Substitutions in a nanobody against a DUF5666 domain-containing protein

The target is a DUF5666 domain-containing protein from Limisphaerales: MAATAIMLGATMVQGAAAPSQNTVPPPAAKTSKRNPPFVGVVQKVDITKGTLTLNGKDGGRVFYVTSESRITKNGQPAKLTDAKVGEEAAGTFKDEDGKRYAVTLRLGPKPEPNPATK

The starting nanobody, numbered sequentially rather than by an antibody scheme: QVQLQESGGGLVQPGGSLRLSCAASGSGVSILVMGWYRQAPGKQRELVAAILSGGTTSYADSVKGRFTISRDNAKNTVYLQMNSLKPEDTAVYYCTAVDEESGRLYWGQGTQVTVSS

Modelled complex:
Amino acid sequence: MAATAIMLGATMVQGAAAPSQNTVPPPAAKTSKRNPPFVGVVQKVDITKGTLTLNGKDGGRVFYVTSESRITKNGQPAKLTDAKVGEEAAGTFKDEDGKRYAVTLRLGPKPEPNPATK
Amino acid sequence: QVQLQESGGGLVQPGGSLRLSCAASGSGVSILVMGWYRQAPGKQRELVAAILSGGTTSYADSVKGRFTISRDNAKNTVYLQMNSLKPEDTAVYYCTAVDEESGRLYWGQGTQVTVSS
């Protein structure tokens, strides 16, 4: 049986606390790279190219949205076709070969939390 | 900073009409996007309509053909004409604006629209 996938949970192995690196240089400096955030308002959606353009100088900031992008709207899974011009969008991206790829993408405003949950 | 002043909400019977207005003040700069969101009881805010400075508009599917957004660029004012109102349109309506230079999104205080017999 296929090794289940090698699992989705493969990341769990990374969670093994291999901490401390006794005499090793501090890895924190090398782990400072992370997916940078973005926020803005949708100016253009191009379904054919798979892009979302947010407000910004020089015609806006273009983000590529792929099948690997985790898209939400109102806290639920969504698609690029759910994006609307004029709506807030926020998320994280990675820069690859000079292009910005959305890693996470929230369409619309941040969902309102319920304070009663405390 | 941009300040948004909304007006025009109220109580109306099904099939009726209302016109919302929202003026942006406190800024001498261009407003890139103006729009309206709404939030019904127990629901998240959703975009109703938006209009860019160049005139491009966007509408929620649920309001297409019934609502019309327009703007007066000289007054930095956006309007929402709401026709053929339904009980499902009952919500607090929020004006929004994006300042072109700063890129910030601003929200009004909200105005209640109630569609009920």
């Amino acid at each position: 049986m296929a090794a289940t996938a090698i699992m989705l949970g493969a990341t769990m192995v990374q969670g093994a606390a291999a901490p401390s690196q006794n005499t090793v240089p501090p890895p924190a400096a090398k782990t400072s790279k992370r997916n940078p955030p973005f926020v803005g308002v949708v100016q253009k959606v191009d379904i054919t190219k798979g892009t979302l353009t947010l407000n910004g100088k020089d015609g806006g900031r273009v983000f590529y949205v792929t099948s690997e992008s985790r898209i939400t709207k109102n806290g639920q899974p969504a698609k690029l076709t759910d994006a609307k011009v004029g709506e807030e969008a926020a998320g994280t991206f990675k820069d690859e070969d000079g292009k910005r790829y959305a890693v996470t993408l929230r369409l619309g405003p941040k969902p309102e939390p319920n304070p009663a949950t405390k | 900073q941009v300040q948004l002043q909304e007006s025009g909400g109220g109580l109306v019977q099904p099939g009726g009409s209302l016109r919302l207005s929202c003026a942006a003040s406190g800024s001498g700069v261009s407003i890139l996007v103006m729009g309206w969101y709404r939030q019904a009881p127990g629901k998240q805010r959703e975009l109703v309509a938006a209009i860019l400075s160049g005139g491009t508009t966007s509408y929620a599917d649920s309001v297409k053909g019934r609502f019309t957004i327009s703007r007066d660029n000289a007054k930095n004012t956006v309007y929402l004409q709401m026709n053929s109102l339904k009980p499902e349109d009952t919500a607090v309506y929020y004006c929004t604006a994006v300042d072109e230079e700063s890129g910030r999104l601003y929200w009004g205080q909200g105005t209640q629209v109630t569609v009920s017999s």

Nothing here is measured in a lab: the structures and the effect of each substitution are computed predictions.

Trial 1. The substitution p.Ala50Tyr replaces a CDR2 alanine that grazes the target's Val85 and Gly86. Carrying it, the nanobody is predicted to be a much weaker binder than the starting design. The variant has no reliable placement on the target. The likely reason is that a tyrosine ring cannot fit where a methyl group already reaches the target's backbone. Ala50 stays.

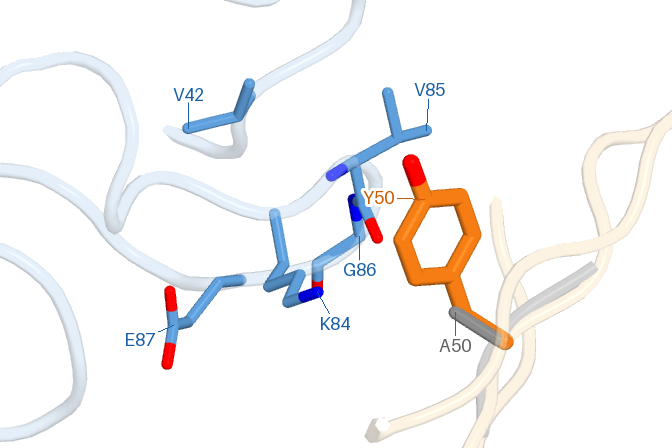
Close-up of p.Ala50Tyr laid onto the earlier pose, with the old side chain gray, the new one orange and target Val42, Lys84, Val85, Gly86 and Glu87 blue. Throughout, dashed lines are the polar contacts of just the one model drawn; the discussion ignores those that don't recur across predictions.

Trial 2. In CDR3, p.Gly103Asn replaces a glycine in faint contact with the target's Asn55. If the binder is edited this way, it is expected to bind more strongly. Asn103 hydrogen-bonds to target Asn55 and rests against target Arg61, so its amide probably supplies a polar partner that glycine cannot. Among other shifts, binder Val33 meets target Val41, and binder Arg45 bonds to the backbone of target Lys110. This becomes the best design so far.

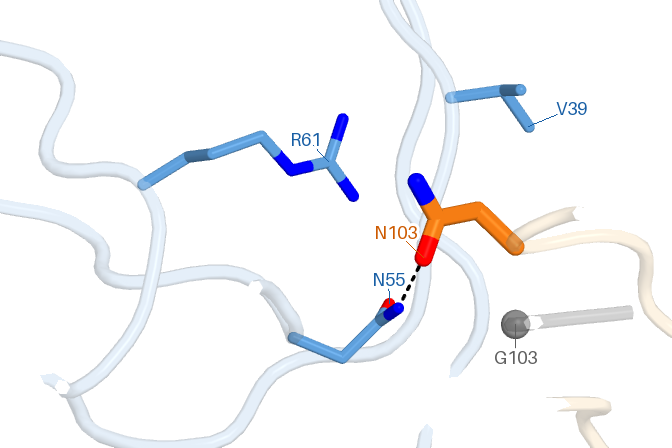
Close-up of p.Gly103Asn with target Val39, Asn55 and Arg61.

Trial 3. Leu32 in CDR1 lies against the target's Asn55. It is p.Leu32Asn that is evaluated, and the result is modelled as a tighter binder than the best design so far. Asn32 only brushes target Asn55 and Gly56, while the binder's framework residues Pro41 and Gln44 gain contacts with target Thr117 and Pro115, respectively. A smaller, polar residue may suit this polar loop better, though the local contacts do not establish that. The substitution is kept.

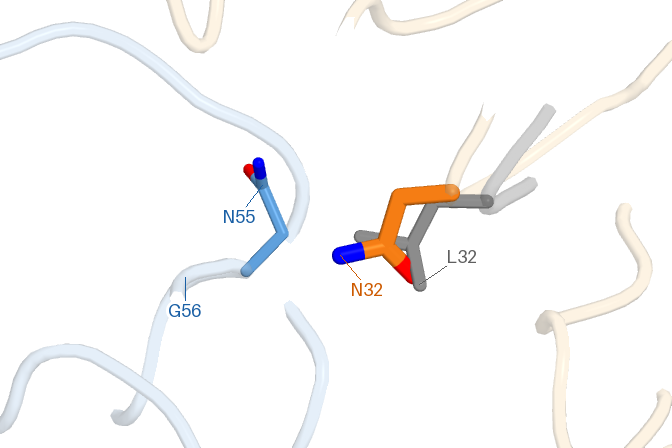
Close-up of p.Leu32Asn with target Asn55 and Gly56.

Trial 4. The substitution p.Glu100Ser shortens and neutralizes a CDR3 glutamate that just reaches the target's Lys57. Carrying it, the binder is predicted to be much weaker than the best design so far. Ser100 makes no lasting contact, and packing is lost between binder Pro41 and target Thr117 and between binder Gln44 and target Glu112. Opposite charges attract without close packing, so the glutamate may matter more than its light touch suggests. Glu100 stays.

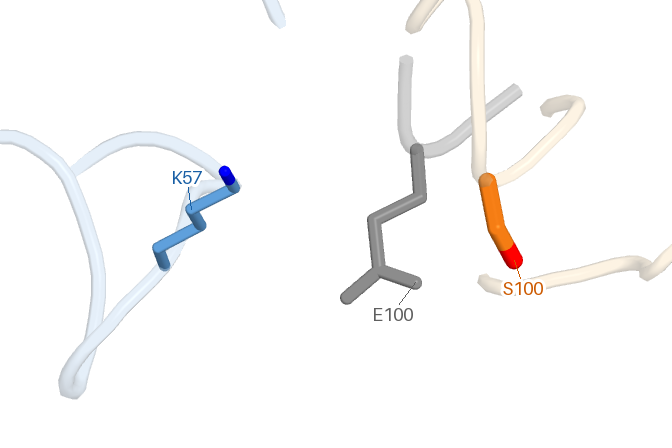
Close-up of p.Glu100Ser with target Lys57.

Trial 5. The reversion p.Asn103Gly removes the binder side chain that bonds to target Asn55 and leans on target Arg61. If so edited, the binder is expected to bind far less strongly. Glycine scarcely reaches Asn55, and binder Arg45 loses its hold on target Pro109 and Lys110. A regained salt bridge from binder Asp61 to target Lys84 does not compensate. This supports the inference that the amide's hydrogen bond is valuable, and Asn103 is retained.

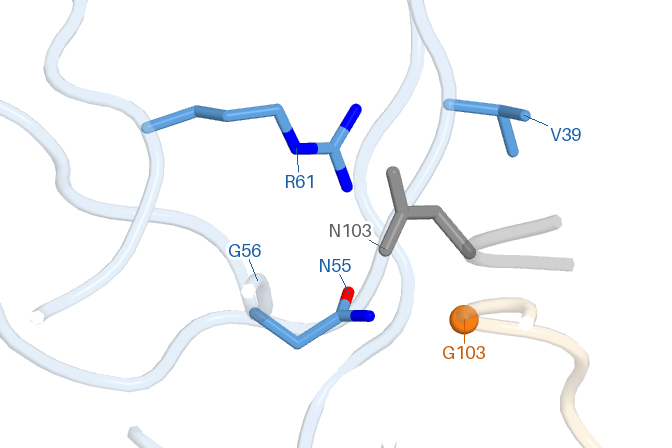
Close-up of p.Asn103Gly with target Val39, Asn55, Gly56 and Arg61.

Trial 6. Leu105 in CDR3 sits against the target's Glu88. Here p.Leu105Glu is under evaluation, and the computed result is a far looser binder than the best design so far. No dependable bound arrangement emerges. Placing one carboxylate beside another probably causes repulsion, on top of removing a nonpolar packing surface. Leu105 stays.

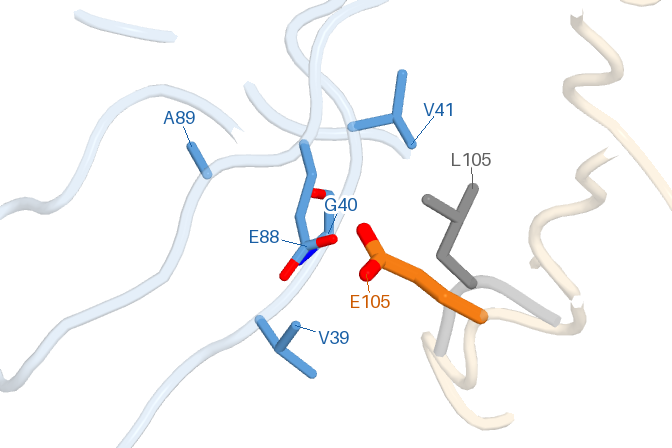
Close-up of p.Leu105Glu laid onto the earlier pose, with target Val39, Gly40, Val41, Glu88 and Ala89.

Trial 7. With p.Asn103Arg, a long, positive side chain replaces the binder amide that contacts target Asn55 and Arg61. Carrying this change, the binder is predicted to be much weaker than the best design so far. Arg103 still touches both residues, but it lacks the hydrogen bond and brings its charge close to that of target Arg61. The missing bond and the repulsion probably both contribute, and the substitution is dropped.

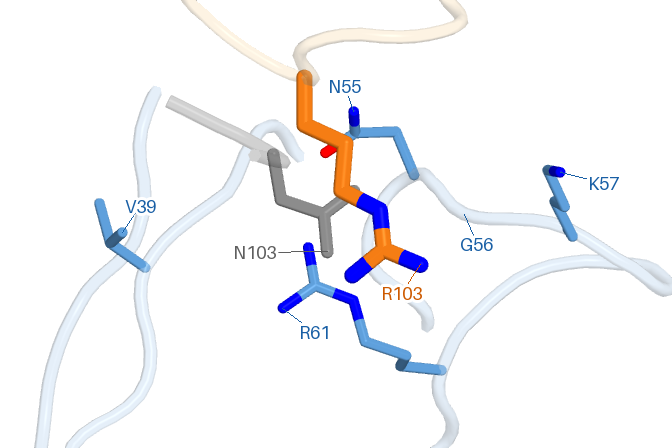
Close-up of p.Asn103Arg with target Val39, Asn55, Gly56, Lys57 and Arg61.

Trial 8. The substitution p.Asn103Gln adds a methylene to the same binder side chain, beside target Asn55 and Arg61. If it is made, the binder is expected to bind about as strongly as before. Gln103 bonds to target Asn55 through both side chain and backbone, and also to the backbone of target Gly56. It no longer rests on target Arg61, and binder Arg45 loses its bond to target Lys110. Keeping an amide paired with Asn55 seems to matter more than adding hydrogen bonds. The best design so far keeps Asn103.

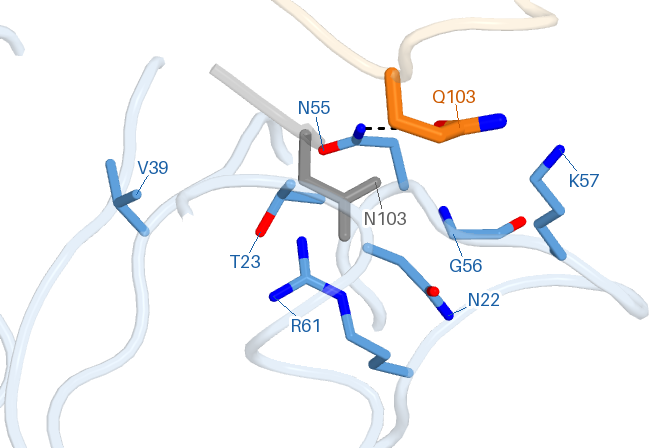
Close-up of p.Asn103Gln with target residues including Val39, Asn55, Gly56, Lys57 and Arg61.

Trial 9. The binder's Asn32 lightly touches target Asn55 and Gly56. It is p.Asn32Thr that is tested, and the result is modelled as a tighter binder than the best design so far. Thr32 merely grazes Asn55. Binder Asn103 gains a contact with target Val39, while binder Pro41, Gln44 and Val98 lose theirs with target Thr117, Pro115 and Val41, respectively. Compact, branched threonine may help the loops settle, but the contacts give no clear explanation. Thr32 is carried forward.

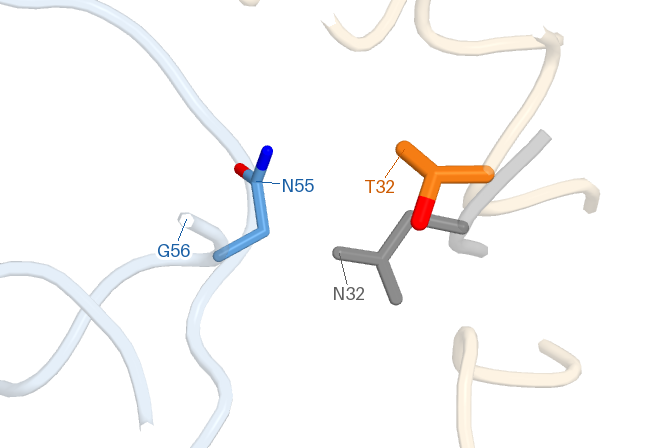
Close-up of p.Asn32Thr with target Asn55 and Gly56.

Trial 10. The substitution p.Leu105Tyr enlarges a binder leucine that now nestles against target Gly40, Val41 and Glu88. Carrying it, the binder is predicted to be much weaker than the best design so far. Tyr105 keeps the Val41 and Glu88 contacts and bonds to the backbone of target Gly86, but it leaves Gly40, and binder Asn103 parts from target Val39. The flat ring probably fits this patch too poorly for a new hydrogen bond to compensate. Leu105 remains.

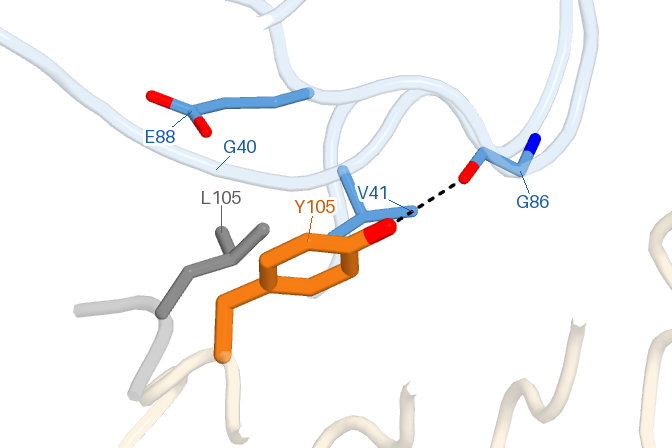
Close-up of p.Leu105Tyr with target Gly40, Val41, Gly86 and Glu88.

Trial 11. With p.Leu105Gln, a neutral polar residue takes the binder leucine's place against target Gly40, Val41 and Glu88. If edited this way, the binder is expected to bind far less strongly. Gln105 retains only Val41, and the nanobody shifts on the target, separating binder Gln44 from target Asn74 and binder Leu52 from target Gln43. Since glutamine is uncharged, the loss of leucine's branched, nonpolar surface seems costly in itself. The change is set aside.

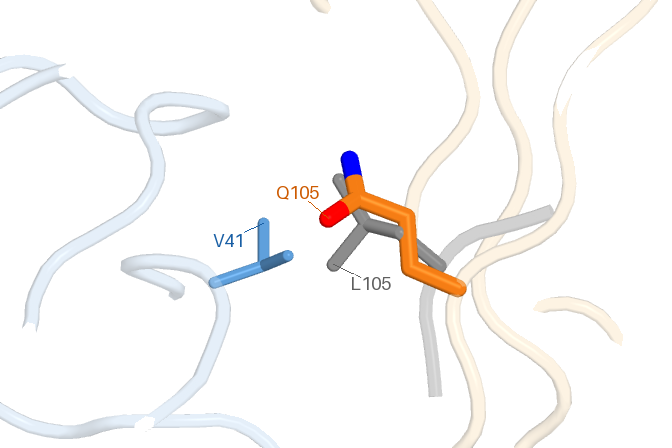
Close-up of p.Leu105Gln with target Val41, the old binder laid onto the new pose.

Trial 12. Ser58 in CDR2 touches the target's Val85 and hydrogen-bonds to its backbone. The substitution evaluated is p.Ser58Asp, and the computed result is a far looser binder than the best design so far. The variant cannot be placed on the target with any certainty. Serine can donate a hydrogen bond to a backbone carbonyl and charged aspartate cannot, which may explain the loss. Ser58 stays.

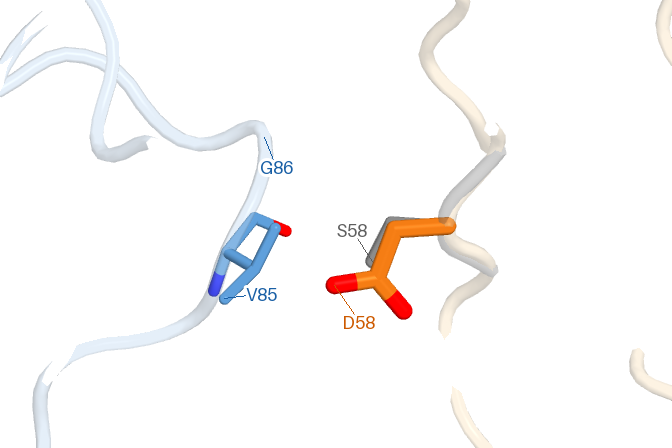
Close-up of p.Ser58Asp laid onto the earlier pose, with target Val85 and Gly86.

Trial 13. The substitution p.Arg104Tyr replaces a CDR3 arginine that skims the target's Val39. Carrying it, the binder is predicted to be much weaker than the best design so far. Tyr104 finds no consistent partner, its neighbour Leu105 loses target Gly40, and binder Leu52 loses target Gln43. The effect may be indirect, with the ring or the missing charge altering how CDR3 sits. Arg104 is retained.

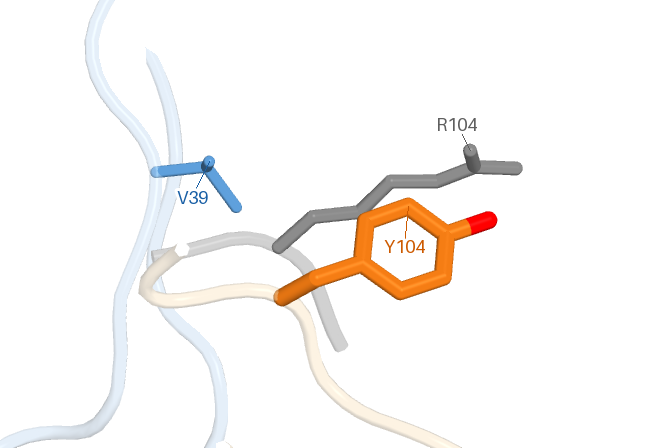
Close-up of p.Arg104Tyr with target Val39.

Trial 14. The substitution p.Glu100Lys reverses the charge of the binder glutamate at the edge of target Lys57. If the binder takes this change, it is expected to bind far less strongly. Lys100 has no stable contact with the target, and binder Asn103 comes away from target Val39 and Arg61. Together with the serine result, this suggests that a negative charge here helps, perhaps by drawing CDR3 toward Lys57. Glu100 remains.

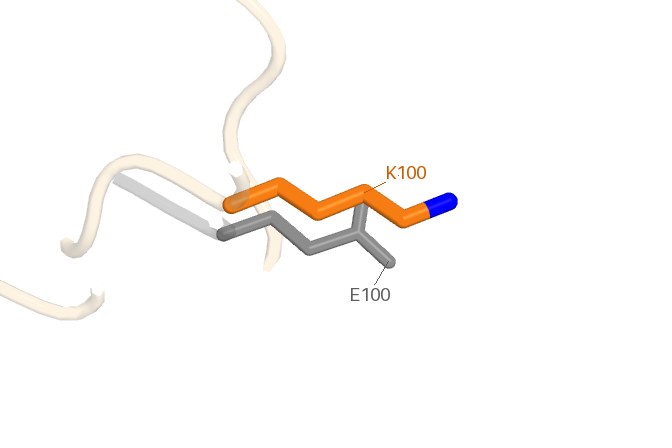
Close-up of p.Glu100Lys, the old binder laid onto the new pose, with no target residue near enough to draw.

Trial 15. The binder's Asn103 bonds to target Asn55 and lies against target Val39 and Arg61. It is p.Asn103Trp that is evaluated, and the result is modelled as a far looser binder than the best design so far. Trp103 presses on target Asn55 and Gly56 without the hydrogen bond, the nanobody moves, and binder Leu105 loses target Gly40. The bulky indole apparently cannot stand in for the amide. Asn103 stays.

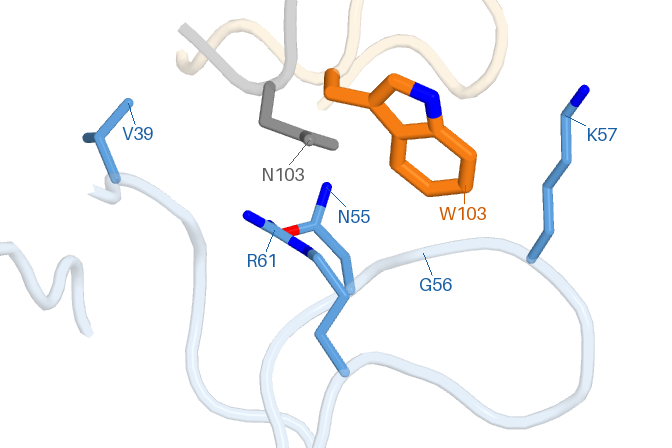
Close-up of p.Asn103Trp with target Val39, Asn55, Gly56, Lys57 and Arg61.

Trial 16. With p.Leu105Lys, a positive charge replaces the binder leucine that contacts target Gly40, Val41 and Glu88. Carrying it, the binder is predicted to be much weaker than the best design so far. No trustworthy placement is found. Although lysine could in principle pair with Glu88, the site probably depends on leucine's shape and nonpolar surface, as the other replacements here also suggest. Leu105 is kept.

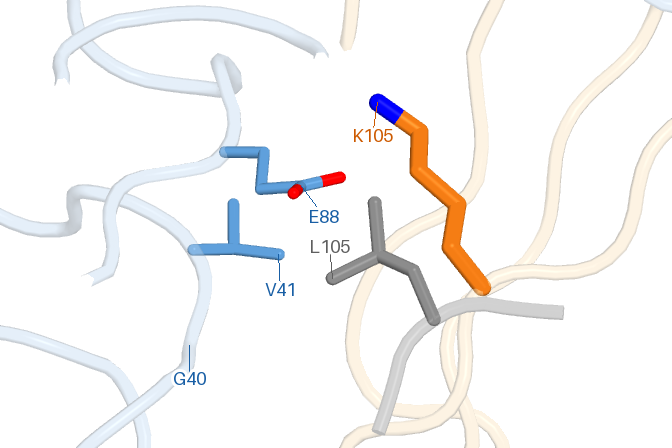
Close-up of p.Leu105Lys with target Gly40, Val41 and Glu88.

Trial 17. The substitution p.Arg104Lys exchanges one basic residue for another where the binder brushes target Val39. If so edited, the binder is expected to bind about as strongly as the best design so far. Lys104 makes the same faint contact. Set beside the tyrosine result, this suggests that a flexible, positive side chain suits the position, though the contacts do not show why. Arg104 stays.

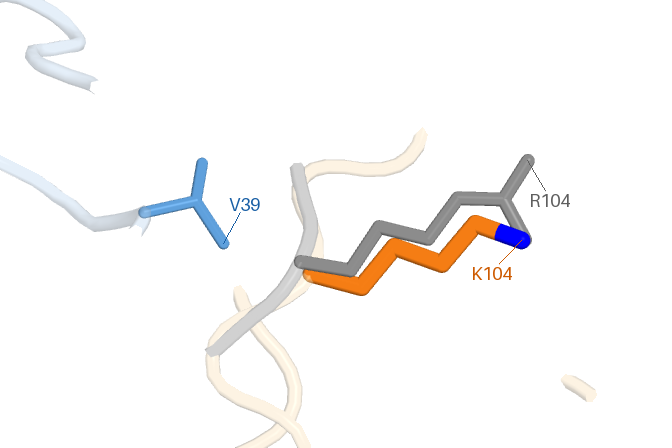
Close-up of p.Arg104Lys with target Val39.

The best design overall comes from trial 9. It differs from the start by p.Leu32Thr and p.Gly103Asn and is predicted to bind far more strongly.

Its sequence is: QVQLQESGGGLVQPGGSLRLSCAASGSGVSITVMGWYRQAPGKQRELVAAILSGGTTSYADSVKGRFTISRDNAKNTVYLQMNSLKPEDTAVYYCTAVDEESNRLYWGQGTQVTVSS

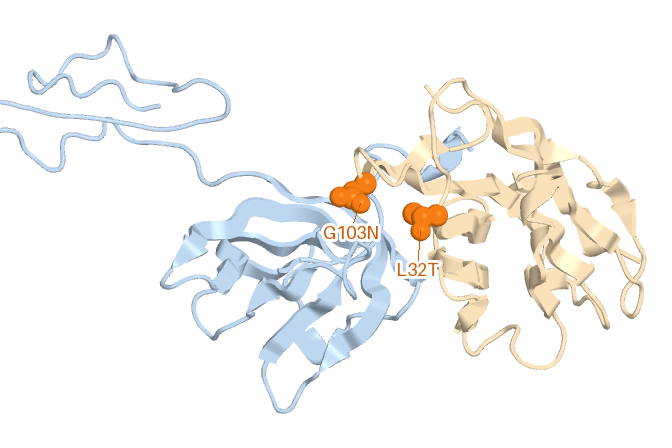
The whole final complex, with the target pale blue, the binder pale orange and the side chains from p.Leu32Thr and p.Gly103Asn as orange spheres.

Against this target, the predictions favor a neutral amide at binder position 103, asparagine or glutamine, that hydrogen-bonds to target Asn55. At binder position 105 they favor leucine, fitted against target Gly40, Val41 and Glu88. In CDR2 they favor small residues along the target's Val85 and Gly86, namely Ala50 and the hydrogen-bonding Ser58, although each is compared with only one alternative. Binder positions with little direct contact matter too: threonine does best of the residues tried at 32, acidic glutamate is preferred at 100, and arginine or lysine suits 104.

The nanobody's framework carries much of the remaining modelled interface. Its Tyr37, Arg45 and Trp107 gather around target Pro109, its Gln39 and Gln44 bond to target Glu112, and its Leu47 covers target Gly86 and Glu87. In the loops, binder Val33 meets target Val41 and binder Leu52 meets target Gln43. None of these positions is varied, so their preferences are untested.

The predictions favor avoiding glycine, arginine and tryptophan at binder position 103, charged, polar or aromatic residues at 105, tyrosine at 50 or 104, aspartate at 58, and loss of the negative charge at 100.